# A helical minibinder against interleukin-6

The site on this interleukin-6 from *Dreissena polymorpha* posed a problem of mixed chemistry: a binder had to cover nonpolar helical surface while accommodating the charged side chains around it.

Target sequence: MRNDEISRIVKSDNTILAFGEKLCTKRGHDEEQHNYIRQKLREVGRLLKDMRSCSGNVEKSLENFMYPDAFKFITQSCKNVAGFDGNTNTYATPSLALKIGTTLQKCLKILISKGIETNNRDLQTRAEELSKLFEINWTDDVSSNALRTRHETKQNSQKGLLP

Starting binder: SKKDKDKDKDEIVKEIRDEFEEVFELYRKVRRRGKLSREEIRELFKRFLDMMDVFFDFEDSLSEENAKKARKKMKKFFKMLEKEKSQ

Predicted starting complex, target first:
Amino acid sequence: MRNDEISRIVKSDNTILAFGEKLCTKRGHDEEQHNYIRQKLREVGRLLKDMRSCSGNVEKSLENFMYPDAFKFITQSCKNVAGFDGNTNTYATPSLALKIGTTLQKCLKILISKGIETNNRDLQTRAEELSKLFEINWTDDVSSNALRTRHETKQNSQKGLLP
Amino acid sequence: SKKDKDKDKDEIVKEIRDEFEEVFELYRKVRRRGKLSREEIRELFKRFLDMMDVFFDFEDSLSEENAKKARKKMKKFFKMLEKEKSQ
Repeated sequence: MRNDEISRIVKSDNTILAFGEKLCTKRGHDEEQHNYIRQKLREVGRLLKDMRSCSGNVEKSLENFMYPDAFKFITQSCKNVAGFDGNTNTYATPSLALKIGTTLQKCLKILISKGIETNNRDLQTRAEELSKLFEINWTDDVSSNALRTRHETKQNSQKGLLP
Repeated sequence: SKKDKDKDKDEIVKEIRDEFEEVFELYRKVRRRGKLSREEIRELFKRFLDMMDVFFDFEDSLSEENAKKARKKMKKFFKMLEKEKSQ
């Protein structure tokens, strides 16, 4: 039995599990995609772990972090797991920084659907509003620096190769 | 040492096999009652994640033949799970 802390976080969070089920429906027929699915879940698990650590809420669920007034806190955790360096405005893993926002939007759609299906207006409304905040602000807060970092990395690699 | 390395490889293969057998046994047990509930499907999905965890943590320690066999079993389990979801 796997006892890694990220695996335990993934397997104990209903939203992460729902996201994994959707990924498997879409990609699980392709055995070469199994590692991709696993790594995608672990990325969300690391984000949840970082949010728990930063907030001191060691058992709080992904769903219970997803409030509009937590947008900047959540965005900072995304930067943390992607290795953002505030001194250089660069990411250690810029591809992760670009992808984690999309992954969170998928998790927010799961929460919106849950809110609708269970007549939970509070869950529906806060997930919709947070999703809108990501839509409006993600590029300026995260993506622009991640895209620049990745572009500069590609240029440096290409300059190192002789034509 | 070589003897300790061979023992570790045998134990890794056994650990993977035991985990996979446990997951398949759970499936057969819950399937015996007929159509699976949503909760049973969720639990089997967690077991699928367990299979992936043990496989990918030790994949580099497996022969190509054993890795192919394990991937085939994971694919088989996934197909069964998707079939249960579609009912």

Each reported effect rests on a predicted complex, so structures and outcomes alike were computed rather than measured. Every mutant was made from, and compared with, the best design so far, called the reference.

## The polar face of helix 2

The first mutant was Asp50Ile + Asp57Thr. Binder Asp50 had formed a salt bridge with target Lys11, and Asp57 with target Arg2 and Arg38. The pair was predicted to lower affinity sharply. No reliable pose emerged, possibly because these positive target groups had lost acidic partners.

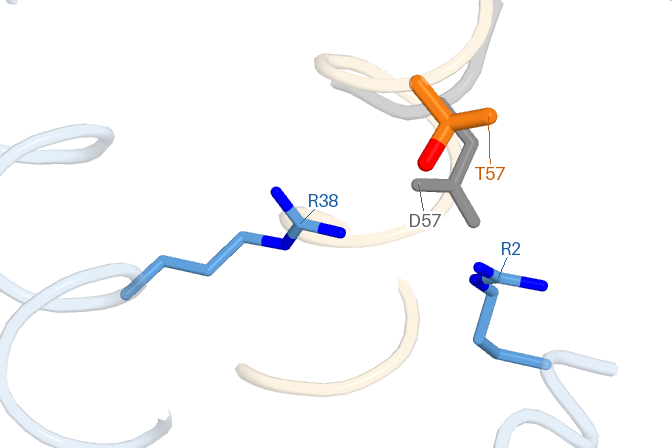
Asp57Thr overlaid on the earlier pose near target Arg2 and Arg38, with the old side chain gray, the new one orange and target residues blue. These views use one predicted model apiece and draw its polar contacts as dashes; the description keeps to bonds found in a majority of the models.

In Glu19Asp + Phe56Arg + Lys85Gln, binder Phe56 had rested against target His34, Asn35 and Arg38, while Glu19 and Lys85 only grazed the target. The computed consequence was a large loss of binding. Arg56 hydrogen-bonded to target Asn35 but lay close to target Arg38, which lost its salt bridge with binder Asp57. Repulsion between the arginines may have contributed.

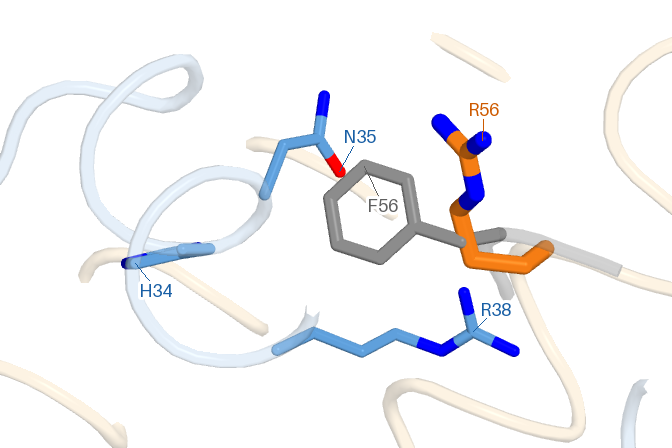
Phe56Arg beside target His34, Asn35 and Arg38.

## The surface around target Cys24 and His34

Met74Lys replaced a helix 3 residue that had just brushed target His34. The modelled complex appeared more stable, and this mutant became the reference. Lys74 made no persistent target contact, so the benefit may have come from the accompanying shift in pose. Binder Phe24 now met target His34, Tyr27 met target Cys24, and Arg28 bonded to the backbone of target Lys26.

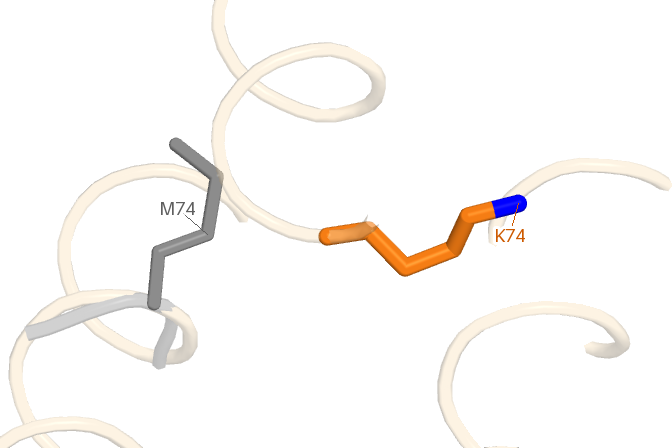
Met74Lys, with the old binder overlaid on the new pose and no target residue near enough to draw.

Phe24Leu altered a helix 1 ring that had contacted target Cys24, His34 and Ile37. According to the model, it decreased binding. Leucine reached target Gln33 and Ile37 but left the cysteine and histidine, suggesting that it could not span the same surface.

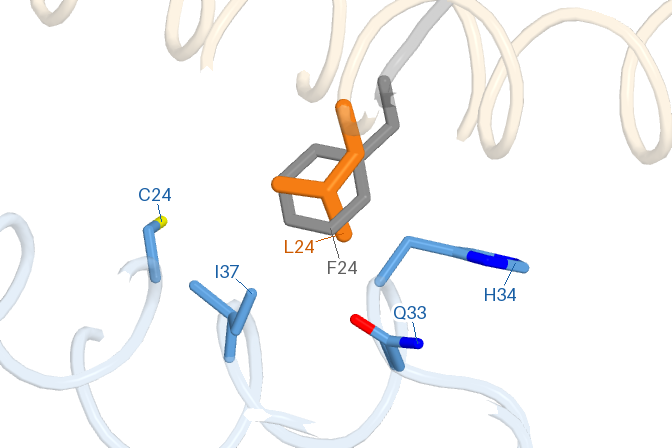
Phe24Leu among target Cys24, Gln33, His34 and Ile37.

Arg31Gln + Phe45Val + Phe56Tyr changed three contact residues. Binder Arg31 had bonded to the backbone of target Glu21, Phe45 had covered target Leu17, Gly20, Glu21, Cys24 and Leu41, and Phe56 had leaned on target Arg38. Predicted binding was far weaker, with no dependable pose. Shrinking Phe45 was a plausible cause, but was not isolated.

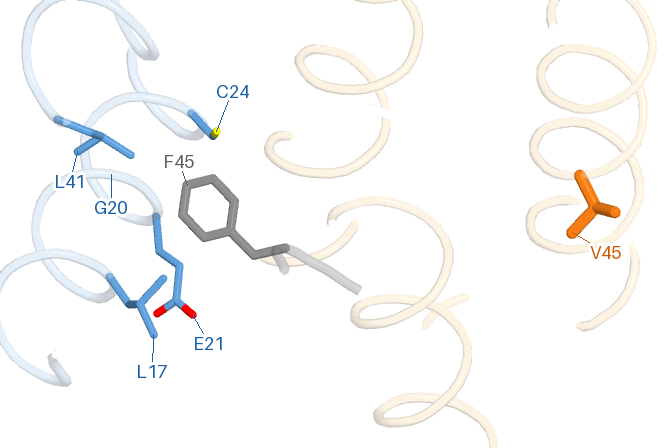
Phe45Val overlaid on the earlier pose near target Leu17, Gly20, Glu21, Cys24 and Leu41.

Arg28His replaced a side chain that had hydrogen-bonded to target Gln33 and the backbone of target Cys24 and Lys26. The substitution was computed to be about neutral, and the reference stood. Histidine bonded instead to target His34 and the Gly28 backbone, apparently an even exchange.

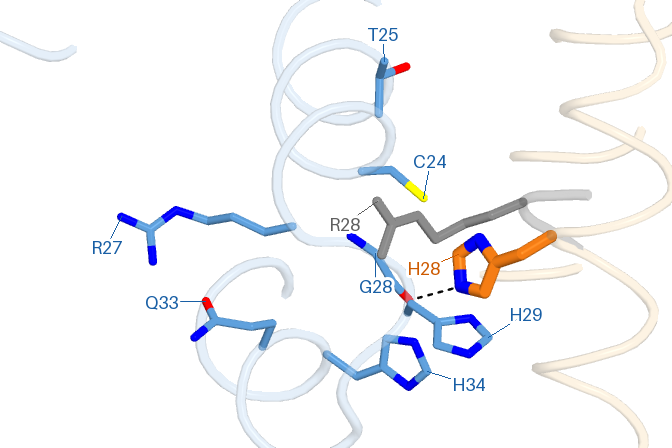
Arg28His near target Cys24, Gly28, His29, Gln33 and His34.

Tyr27Leu removed a ring that had lain against target Cys24. It was predicted to lower affinity greatly. Leucine still touched that cysteine, and although binder Arg31 lost its backbone hydrogen bond, the contacts did not explain so large an effect.

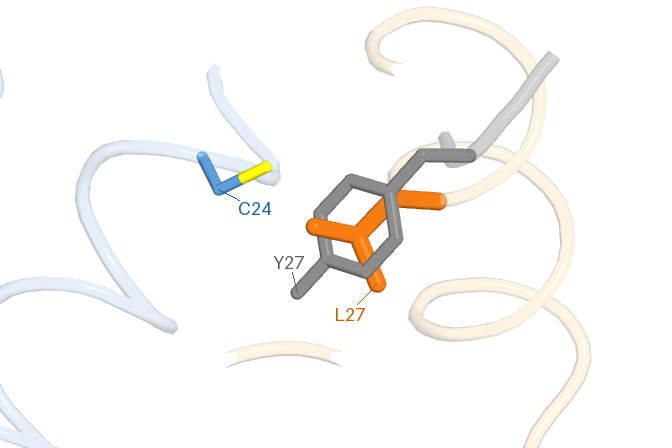
Tyr27Leu beside target Cys24.

Phe45Tyr added a hydroxyl to the binder ring lying between target Leu17, Gly20, Cys24 and Leu41. The computed consequence was a large loss, and no credible pose was found. Glycine's lack of a side chain probably left a snug hollow that suited phenylalanine but offered a hydroxyl neither room nor a partner.

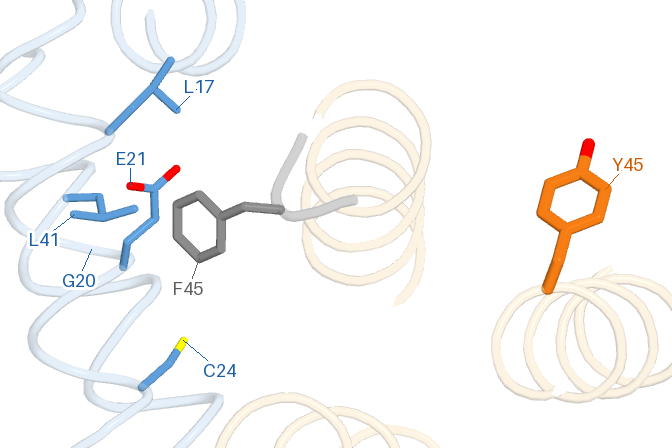
Phe45Tyr overlaid on the earlier pose near target Leu17, Gly20, Glu21, Cys24 and Leu41.

## Helix 3 and the neighboring core

Glu82Gln + Lys85Leu changed two binder residues that had made no lasting target contact. The predicted complex appeared more stable, and both substitutions entered the reference. Gln82 hydrogen-bonded to target His29 and the backbone of target Cys24 and Arg27, while Leu85 settled against target Glu21 and Thr25. Unlike glutamate, an amide can donate hydrogen bonds to carbonyls, which may have helped. The pose also shifted: binder Arg38 paired with target Glu21, and the helix 1 contacts gained with Met74Lys were lost.

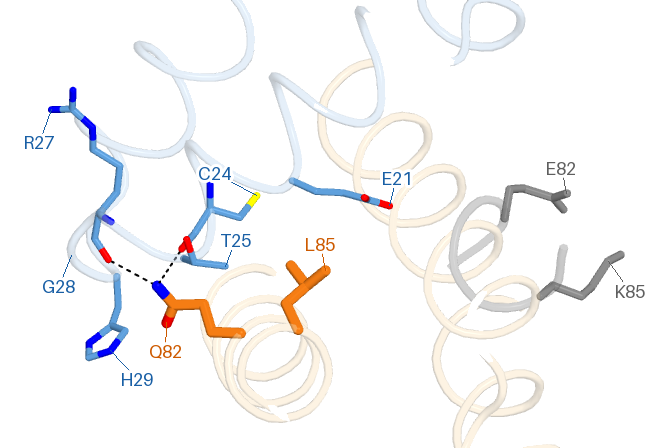
Glu82Gln + Lys85Leu near target Glu21, Cys24, Thr25, Arg27 and His29, with the old binder overlaid on the new pose.

In Phe45Asn + Arg71Asn, binder Phe45 had still occupied the patch around target Gly20, and Arg71 had lain against target Glu31. According to the model, binding decreased steeply, leaving no trustworthy pose. A small polar amide probably could not replace the ring, though Arg71Asn may have shared the blame.

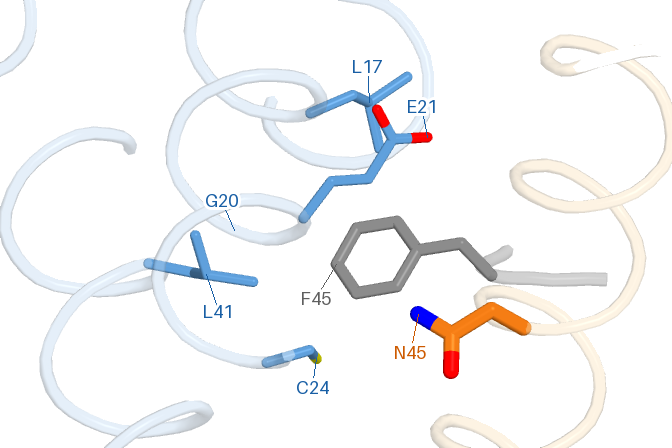
Phe45Asn overlaid on the earlier pose near target Leu17, Gly20, Glu21, Cys24 and Leu41.

## The flanks of the interface

Lys46Ile + Phe56His + Lys76Glu came next. Binder Lys46 had touched target Leu17, Phe56 had touched target Arg38, and Lys76 had lacked a regular partner. Predicted binding was stronger, and all three were carried forward. Ile46 contacted both target Leu17 and Lys11, His56 added a hydrogen bond to its packing on target Arg38, and Glu76 stayed clear. Nonpolar packing and the new bond were both plausible contributors.

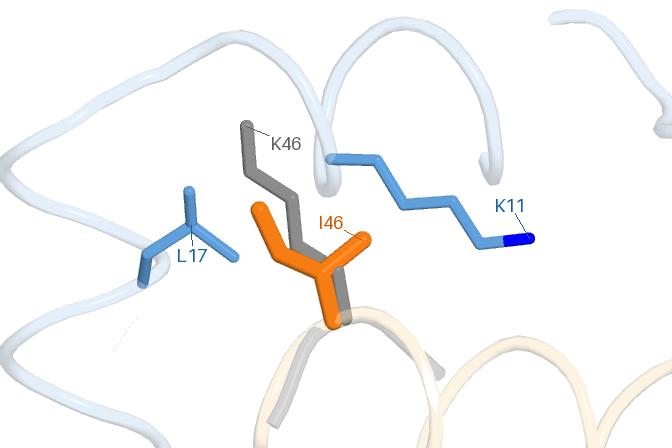
Lys46Ile beside target Lys11 and Leu17.

Phe20Ala + Ser86Arg altered two binder positions without consistent target contacts. The pair was computed to disfavor binding, even though Arg86 packed on target Thr25 and bonded to its backbone. Removing the large ring may have loosened the binder's own helical bundle.

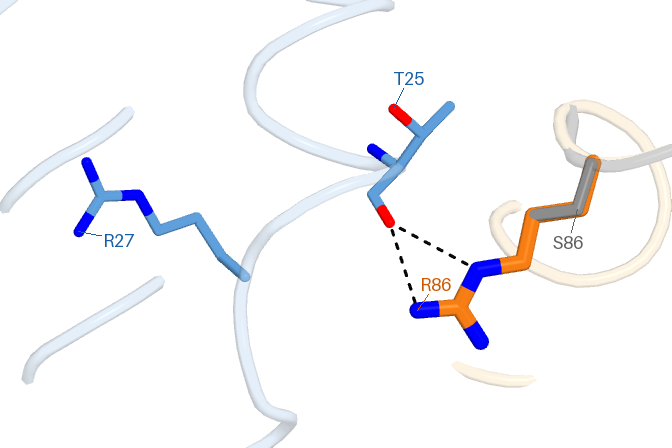
Ser86Arg near target Thr25 and Arg27.

In Arg47Leu + Met52Leu + Met80Leu, only binder Met52 had steadily contacted the target, at His34 and Arg38. The mutant was predicted to lower affinity. Leu52 kept both contacts, but the pose moved. Despite some new contacts, binder Arg38 lost its salt bridge to target Glu21 and Phe48 left target His34, which may have accounted for the decline.

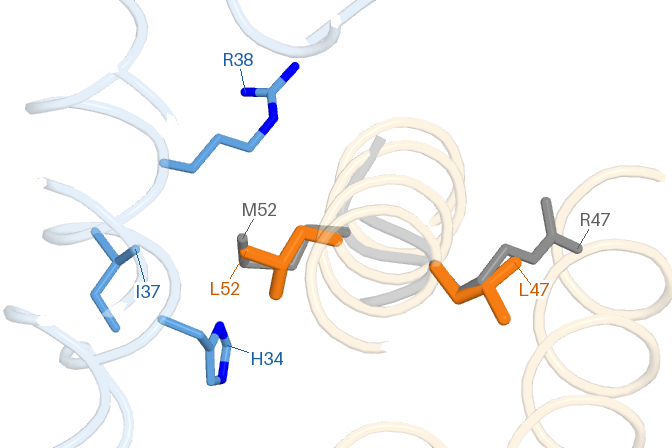
Met52Leu and Arg47Leu, shown with target His34, Ile37 and Arg38.

Lys3Pro + Lys79Ile combined a noncontacting binder position with one that had rested on target His29. The computed consequence was no real difference, and neither was kept. Ile79 also rested on that histidine, suggesting that the contact did not require a charge.

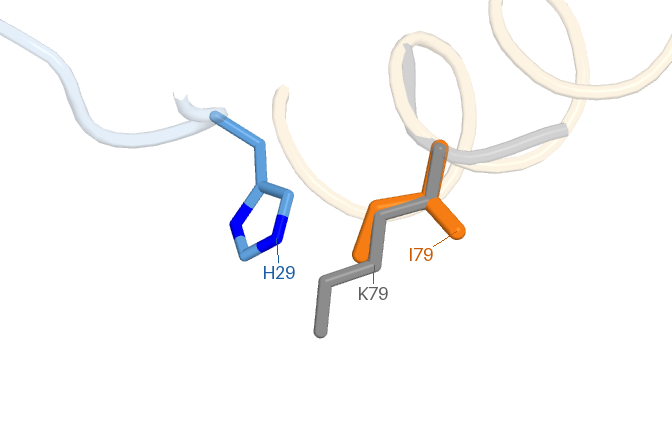
Lys79Ile beside target His29.

Lys73Ser + Ser86Arg changed two binder residues that had held no steady target contact. The modelled complex appeared about as stable as the reference, which was retained. Arg86 again engaged target Thr25, so the earlier loss more likely arose from Phe20Ala.

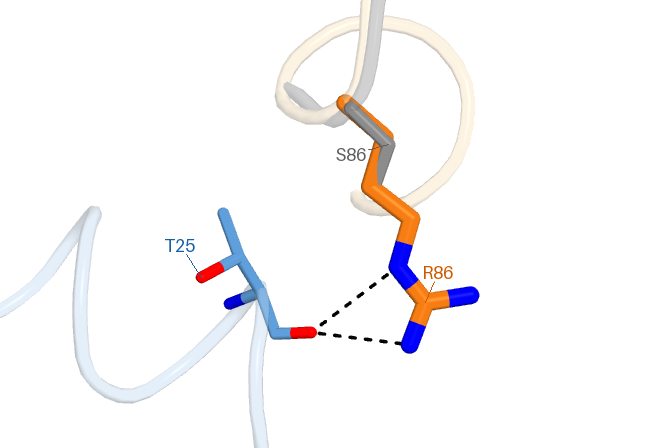
Ser86Arg beside target Thr25.

## The assembled interface

The best design carried Lys46Ile + Phe56His + Met74Lys + Lys76Glu + Glu82Gln + Lys85Leu, and was predicted to bind far better than the starting binder. In its confidently modelled interface, Lys74 now formed a salt bridge with target Glu31 and a hydrogen bond with target His34.

Final binder: SKKDKDKDKDEIVKEIRDEFEEVFELYRKVRRRGKLSREEIRELFIRFLDMMDVFHDFEDSLSEENAKKARKKKKEFFKMLQKELSQ

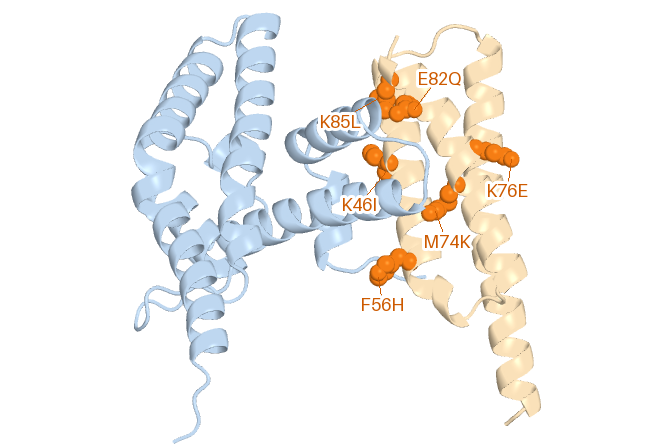
The whole final complex, with the target pale blue, the binder pale orange and side chains that differ from the start as orange spheres.

The predictions favored phenylalanine at binder position 45, over target Gly20, supported by nonpolar Ile46, Leu49 and Phe78. Around that core, the favored design placed acidic Asp50 and Asp53 toward target Lys11, with Asp53 also reaching target Arg38, and basic Arg38 and Arg42 toward target Glu21. It also offered hydrogen-bonding side chains at 56 and 82, and leucine at 85, though these were only tested in combinations.

The predictions disfavored every mutant that replaced Phe45, as well as leucine in place of the rings at 24 and 27. Mutants that removed Asp50 and Asp57 together, set an arginine beside target Arg38 or truncated Phe20 also fared worse, although each carried more than one substitution.